The target is subunit F of the V-type ATP synthase from Pyrodictium: MDRTSNGRGYRVVVIGDEETVNLFRLIGYVGHVASASELLDVLGKYVGREDVGLIVVTYDLVEENIDKYFELKARLRKPLLVEIPSIRNPWKTGIDYLELFRRVVAGSGAESP

The starting binder is an antibody Fv: VH: DVQLQESGPGLVKPSQSLSLTCSVTGYSITSGYEWSWIRQFPGNKLEWMGYIAYDGDTYFNPSLKSRFSITRDTSKNQFFLKLNSVTTEDTATYYCTRLNIVFMKLEFWGQGTSVTVSS VL: DIQLTQTTSSLSASLGDRVTISCRASQDIKKWLNWYQQKPDGTVKLLIYYTSKLQSGVPSRFTASGSGRDYSLAISNLEQEDIATYFCQQGYSSVLTFGGGTKLEIK

The site spans two helical stretches of the target, around Leu40 and Lys68, and the loops that follow them. Binder residues are marked HC (heavy chain) or LC (light chain) and numbered sequentially along each chain; unmarked residues belong to the target. Every complex here is a computed model, so every binding outcome is a prediction rather than a measurement. Each mutant is built on and compared with the reference, the best design so far.

Problem: Do leucine in place of HC Asn100 and tryptophan in place of LC Gly91 weaken binding?

Solution: No, predicted binding looks about the same, and the reference stands. HC Leu100 rests on Gly44, which the asparagine only grazed. LC Trp91 lies against Lys68, but the glycine's backbone hydrogen bond to Arg75 is gone. Gains and losses may cancel.

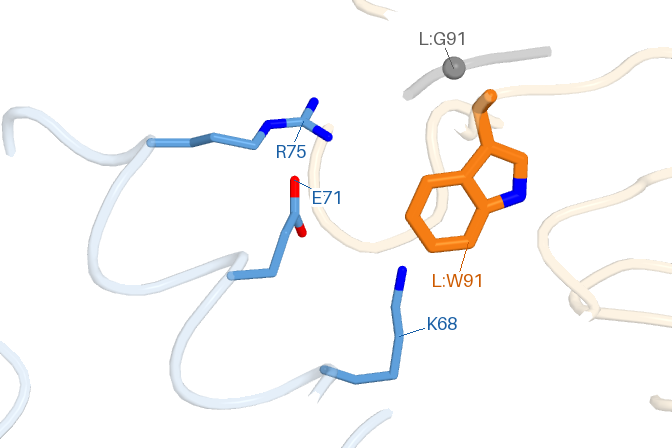
Tryptophan in place of LC Gly91 near Lys68, Glu71 and Arg75, with old side chains gray, new ones orange and target residues blue. Here and below, any dashes link polar atoms that lie close in one sampled model; the text counts only contacts that most of the models share.

Problem: Are serine in place of HC Gly32 and histidine in place of HC Phe103 expected to increase affinity?

Solution: No; a large decrease is expected, and the mutant cannot be placed reliably on the target. HC Gly32 made little contact, whereas HC Phe103 covered Leu40 and Asp41. A smaller, polar ring may suit that leucine poorly, though either swap could be responsible.

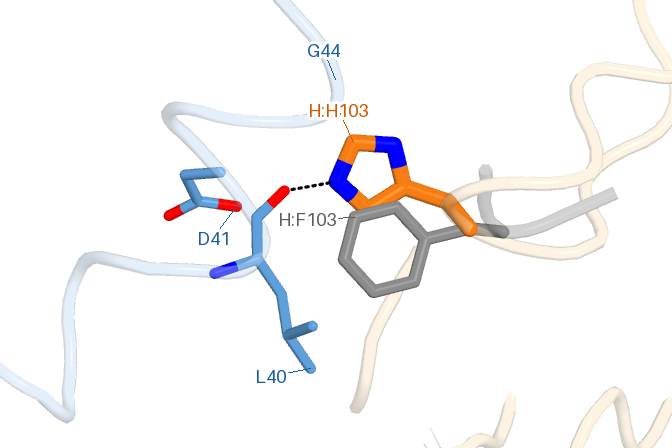
Histidine in place of HC Phe103, with Leu40, Asp41 and Gly44.

Problem: With glutamate in place of HC Tyr54 and leucine in place of LC Tyr49, is binding tightened or loosened?

Solution: Greatly loosened, the model suggests, again without a dependable pose. HC Tyr54 lay along Gly48, Arg49 and Glu50 and hydrogen-bonded to Lys78, while LC Tyr49 hydrogen-bonded to Asp41. Leucine cannot make that bond, and glutamate might be repelled by Glu50.

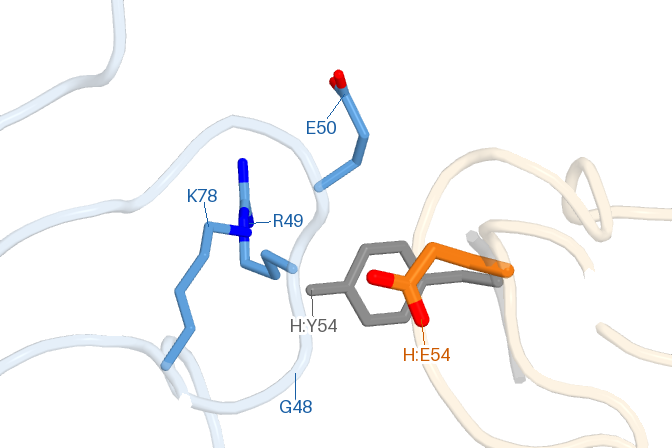
Glutamate in place of HC Tyr54, overlaid on the reference pose beside Gly48, Arg49, Glu50 and Lys78.

Problem: Do glutamine in place of HC Tyr33 and leucine in place of HC Asn100 weaken binding?

Solution: No, they are predicted to strengthen it, and this mutant becomes the reference. HC Gln33 keeps the tyrosine's backbone-to-backbone hydrogen bond with Gly48, nestles against that residue and adds a hydrogen bond to the Val47 backbone. A flexible amide plausibly suits this exposed main chain. HC Leu100 only brushes Gly44, so the contacts point toward glutamine without isolating it.

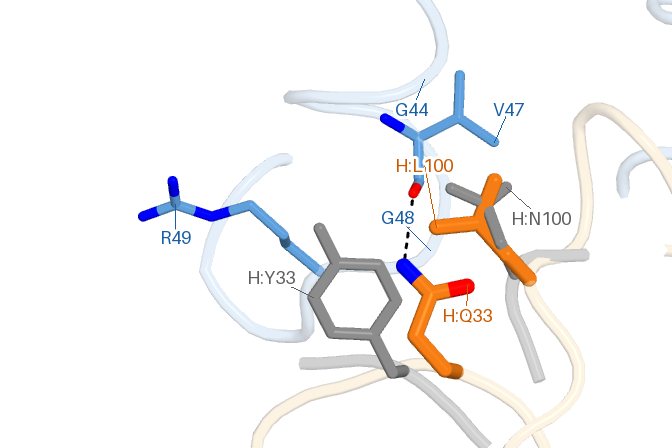
Glutamine in place of HC Tyr33 and leucine in place of HC Asn100, with Gly44, Val47, Gly48 and Arg49.

Problem: Are isoleucine in place of HC Leu100 and histidine in place of LC Tyr50 expected to increase affinity?

Solution: No; a decrease is expected. HC Ile100 loses the faint touch on Gly44. LC Tyr50 leaned on Leu40 and Lys68 and hydrogen-bonded to the lysine, whereas histidine scarcely reaches either, probably the costlier loss.

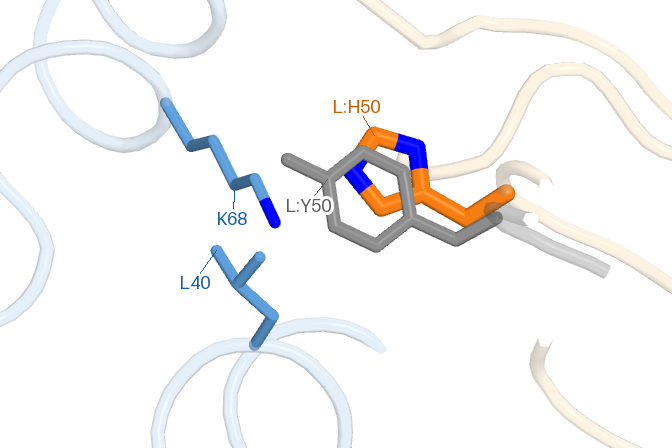
Histidine in place of LC Tyr50, with Leu40 and Lys68.

Problem: With phenylalanine in place of HC Lys105 and asparagine in place of LC Tyr50, is binding tightened or loosened?

Solution: Tightened, according to the model, and both swaps enter the reference. LC Asn50 gives up the ring's packing but retains a hydrogen bond to Lys68, and LC Tyr49 now settles against Asp41. HC position 105 has no lasting target contact before or after, so the contacts do not fully explain the gain.

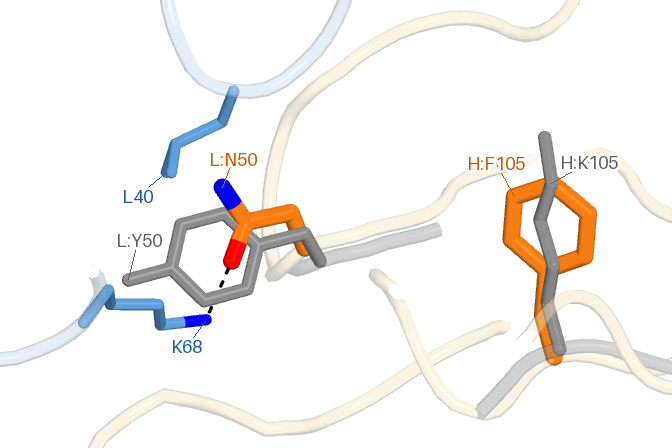
Asparagine in place of LC Tyr50 and phenylalanine in place of HC Lys105, with Leu40 and Lys68.

Problem: Do aspartate in place of LC Trp32, tyrosine in place of LC Asn50 and proline in place of LC Val95 weaken binding?

Solution: No, predicted binding strengthens, and all three are carried forward. LC Trp32 lay against Lys68 and Arg75 and hydrogen-bonded to Glu71. Aspartate still touches Lys68 and forms a salt bridge with it, though it sits near the like-charged Glu71. LC Tyr50 trades asparagine's hydrogen bond for packing on Leu40 and Lys68, while LC position 95 stays clear of the target.

Elsewhere, HC Ile101 and HC Val102 gain backbone hydrogen bonds to Arg75 and Lys68 respectively, HC Met104 meets Arg75, and LC Tyr92 loses its bond to Arg75. Removing the bulky tryptophan may let the HC loop settle in, but no single swap can take the credit.

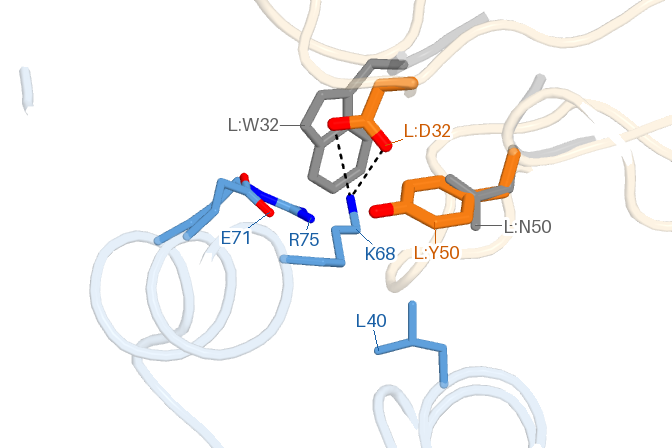
Aspartate in place of LC Trp32 and tyrosine in place of LC Asn50, with Leu40, Lys68, Glu71 and Arg75.

Problem: Are valine in place of HC Leu100, proline in place of LC Tyr50 and serine in place of LC Lys53 expected to increase affinity?

Solution: No; a large decrease is expected. None of the new residues holds a contact with the target. The tyrosine's packing on Leu40 and Lys68 disappears, as does the lysine's salt bridge with Asp41. These shorter side chains presumably cannot span the gap.

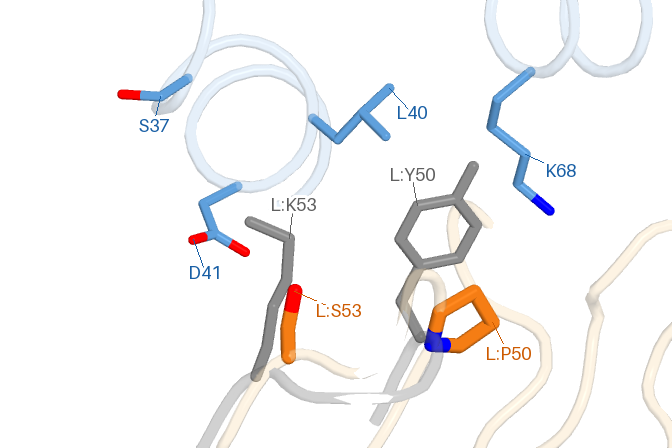
Proline in place of LC Tyr50 and serine in place of LC Lys53, with Ser37, Leu40, Asp41 and Lys68.

Problem: With proline in place of HC Ile101 and leucine in place of HC Phe103, is binding tightened or loosened?

Solution: Much loosened, by the look of the model. Proline preserves isoleucine's contacts with Val47 and Arg75. HC Leu103 keeps Leu40 but exchanges Asp41 for Lys68, and HC Gln33 loses its bond to Val47. New hydrogen bonds to Lys78 and Ser37 apparently do not compensate.

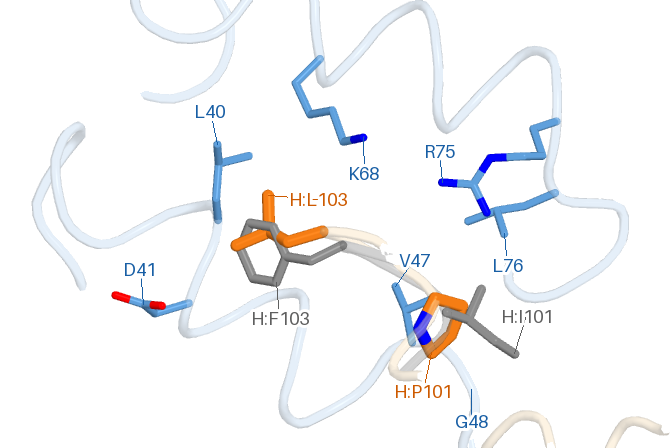
Proline in place of HC Ile101 and leucine in place of HC Phe103, with Leu40, Asp41, Val47, Lys68 and Arg75.

Problem: Do tyrosine in place of HC Gln33 and leucine in place of HC Phe103 weaken binding?

Solution: Yes, the predicted loss is large. HC Tyr33 only skims Gly44 and Gly48, with neither of glutamine's hydrogen bonds. HC Leu103 reaches Leu40 but not Asp41, suggesting that it covers less of the helix than a flat ring does.

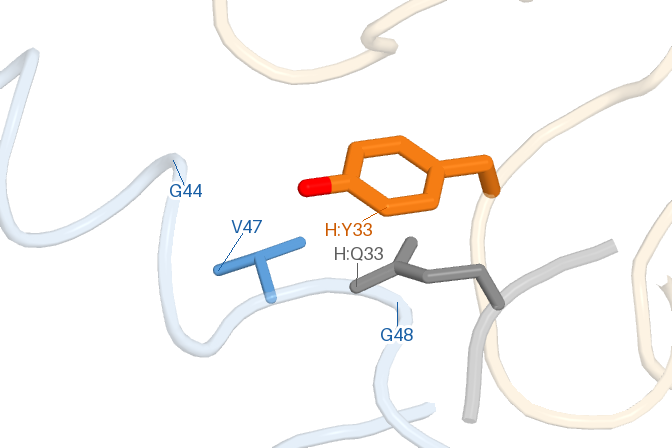
Tyrosine in place of HC Gln33, with Gly44, Val47 and Gly48.

Problem: Are tyrosine in place of HC Gln33 and glutamate in place of LC Asp32 expected to increase affinity?

Solution: No; a decrease is expected. LC Glu32 reproduces aspartate's contacts, including the Lys68 salt bridge. HC Tyr33 keeps the backbone bond with Gly48 but loses the packing there and the bond to Val47, making it the likelier cause. The milder drop than in the previous mutant hints that HC Phe103 matters too.

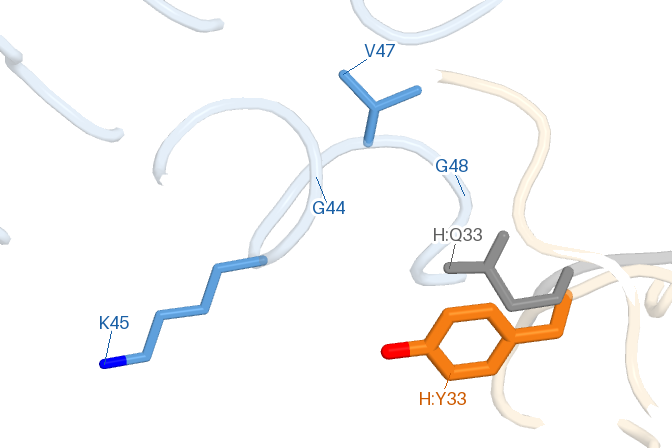
Tyrosine in place of HC Gln33, with Gly44, Lys45, Val47 and Gly48.

Problem: With valine in place of HC Phe103 and glutamate in place of LC Asp32, is binding tightened or loosened?

Solution: Sharply loosened, the prediction says. Glutamate still pairs with Lys68, though it no longer packs there. Valine holds only Leu40, and Asp41 also loses its packing with LC Tyr49 and its salt bridge with LC Lys53. The phenylalanine may help organize that whole cluster.

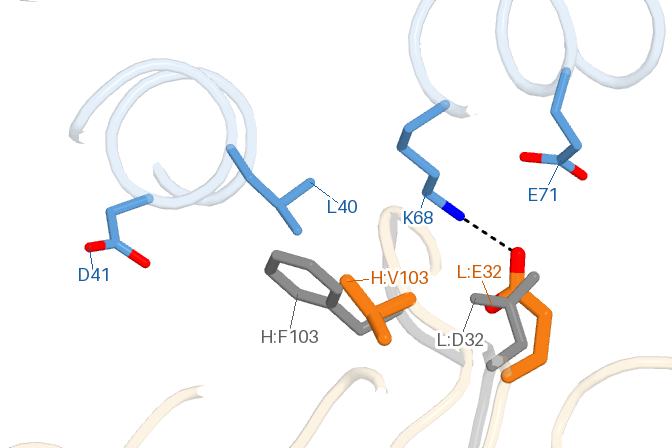
Glutamate in place of LC Asp32 and valine in place of HC Phe103, with Leu40, Asp41, Lys68 and Glu71.

Problem: Do leucine in place of HC Gln33 and histidine in place of HC Tyr54 weaken binding?

Solution: Yes, predicted binding falls steeply. HC Leu33 still touches Gly48, but it has no amide to offer Val47, and the backbone bond with Gly48 goes too. HC His54 abandons the tyrosine's packing on Glu50 and only grazes Lys78. A new salt bridge between LC Lys30 and Asp67 seems unable to offset these losses.

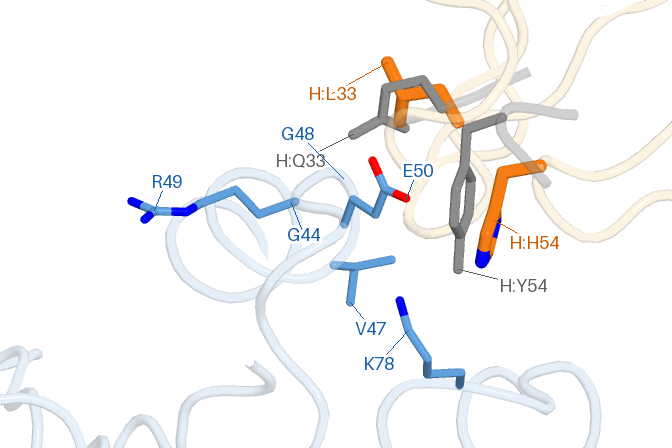
Leucine in place of HC Gln33 and histidine in place of HC Tyr54, with Val47, Gly48, Glu50 and Lys78.

Problem: Are leucine in place of HC Phe103 and tyrosine in place of LC Asp32 expected to increase affinity?

Solution: No; a large decrease is expected. Leucine again misses Asp41, and LC Tyr32 touches Lys68 but cannot form a salt bridge. The binder shifts on the target, shedding packing at Gly48 and Arg75. Relief from the like charge of Glu71 appears insufficient.

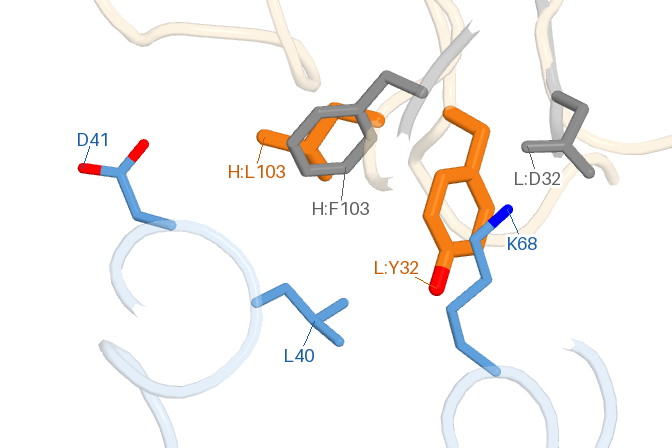
Leucine in place of HC Phe103 and tyrosine in place of LC Asp32, with Leu40, Asp41 and Lys68.

Problem: With phenylalanine in place of HC Met104 and histidine in place of LC Tyr50, is binding tightened or loosened?

Solution: Loosened, as modelled. Phenylalanine rests on Arg75 as methionine did, but the backbone bond from HC Ile101 to that arginine is lost. LC His50 keeps Leu40 and lets go of Lys68, which both tyrosine and asparagine engage. Either change could contribute.

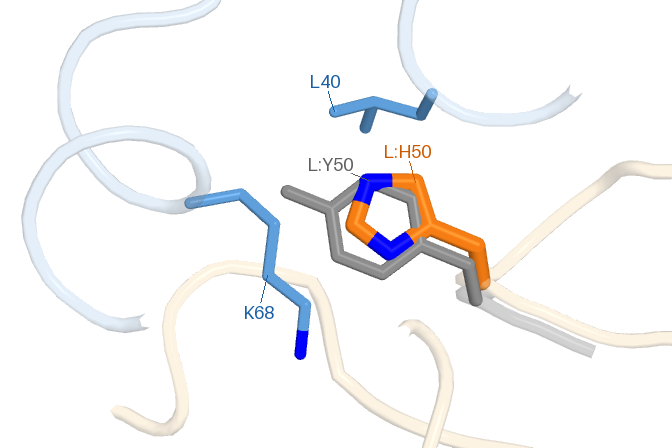
Histidine in place of LC Tyr50, with Leu40 and Lys68.

The best design is therefore the standing reference, with HC Gln33, HC Leu100, HC Phe105, LC Asp32 and LC Pro95, and with the original LC Tyr50 restored. Its modelled interface is confident, and it is predicted to bind far better than the starting design.

Its sequence is: VH: DVQLQESGPGLVKPSQSLSLTCSVTGYSITSGQEWSWIRQFPGNKLEWMGYIAYDGDTYFNPSLKSRFSITRDTSKNQFFLKLNSVTTEDTATYYCTRLLIVFMFLEFWGQGTSVTVSS VL: DIQLTQTTSSLSASLGDRVTISCRASQDIKKDLNWYQQKPDGTVKLLIYYTSKLQSGVPSRFTASGSGRDYSLAISNLEQEDIATYFCQQGYSSPLTFGGGTKLEIK

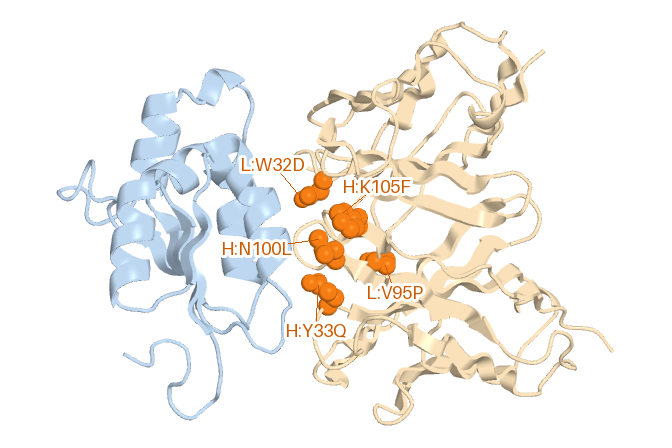
The whole final complex, with the target pale blue, the binder pale orange and side chains that differ from the start as orange spheres.

What does this target want? The predictions favor a hydrophobic core, with HC Ile101 on Val47, HC Val102 among Leu43, Gly44, Val47 and Leu72, HC Met104 on Arg75, and above all the ring of HC Phe103 across Leu40 and Asp41. Around it, they favor an amide at HC 33 for the Val47 and Gly48 backbone, and tyrosine at HC 54 against Glu50. Asp41 is best served by LC Tyr49 and a positive charge at LC 53, and Lys68 by aspartate at LC 32 with tyrosine or asparagine at LC 50.

They disfavor smaller side chains at HC 103, leucine or tyrosine at HC 33, histidine or proline at LC 50, and stripping Asp41 of its partners. Because the swaps always come in groups, each of these preferences remains an inference.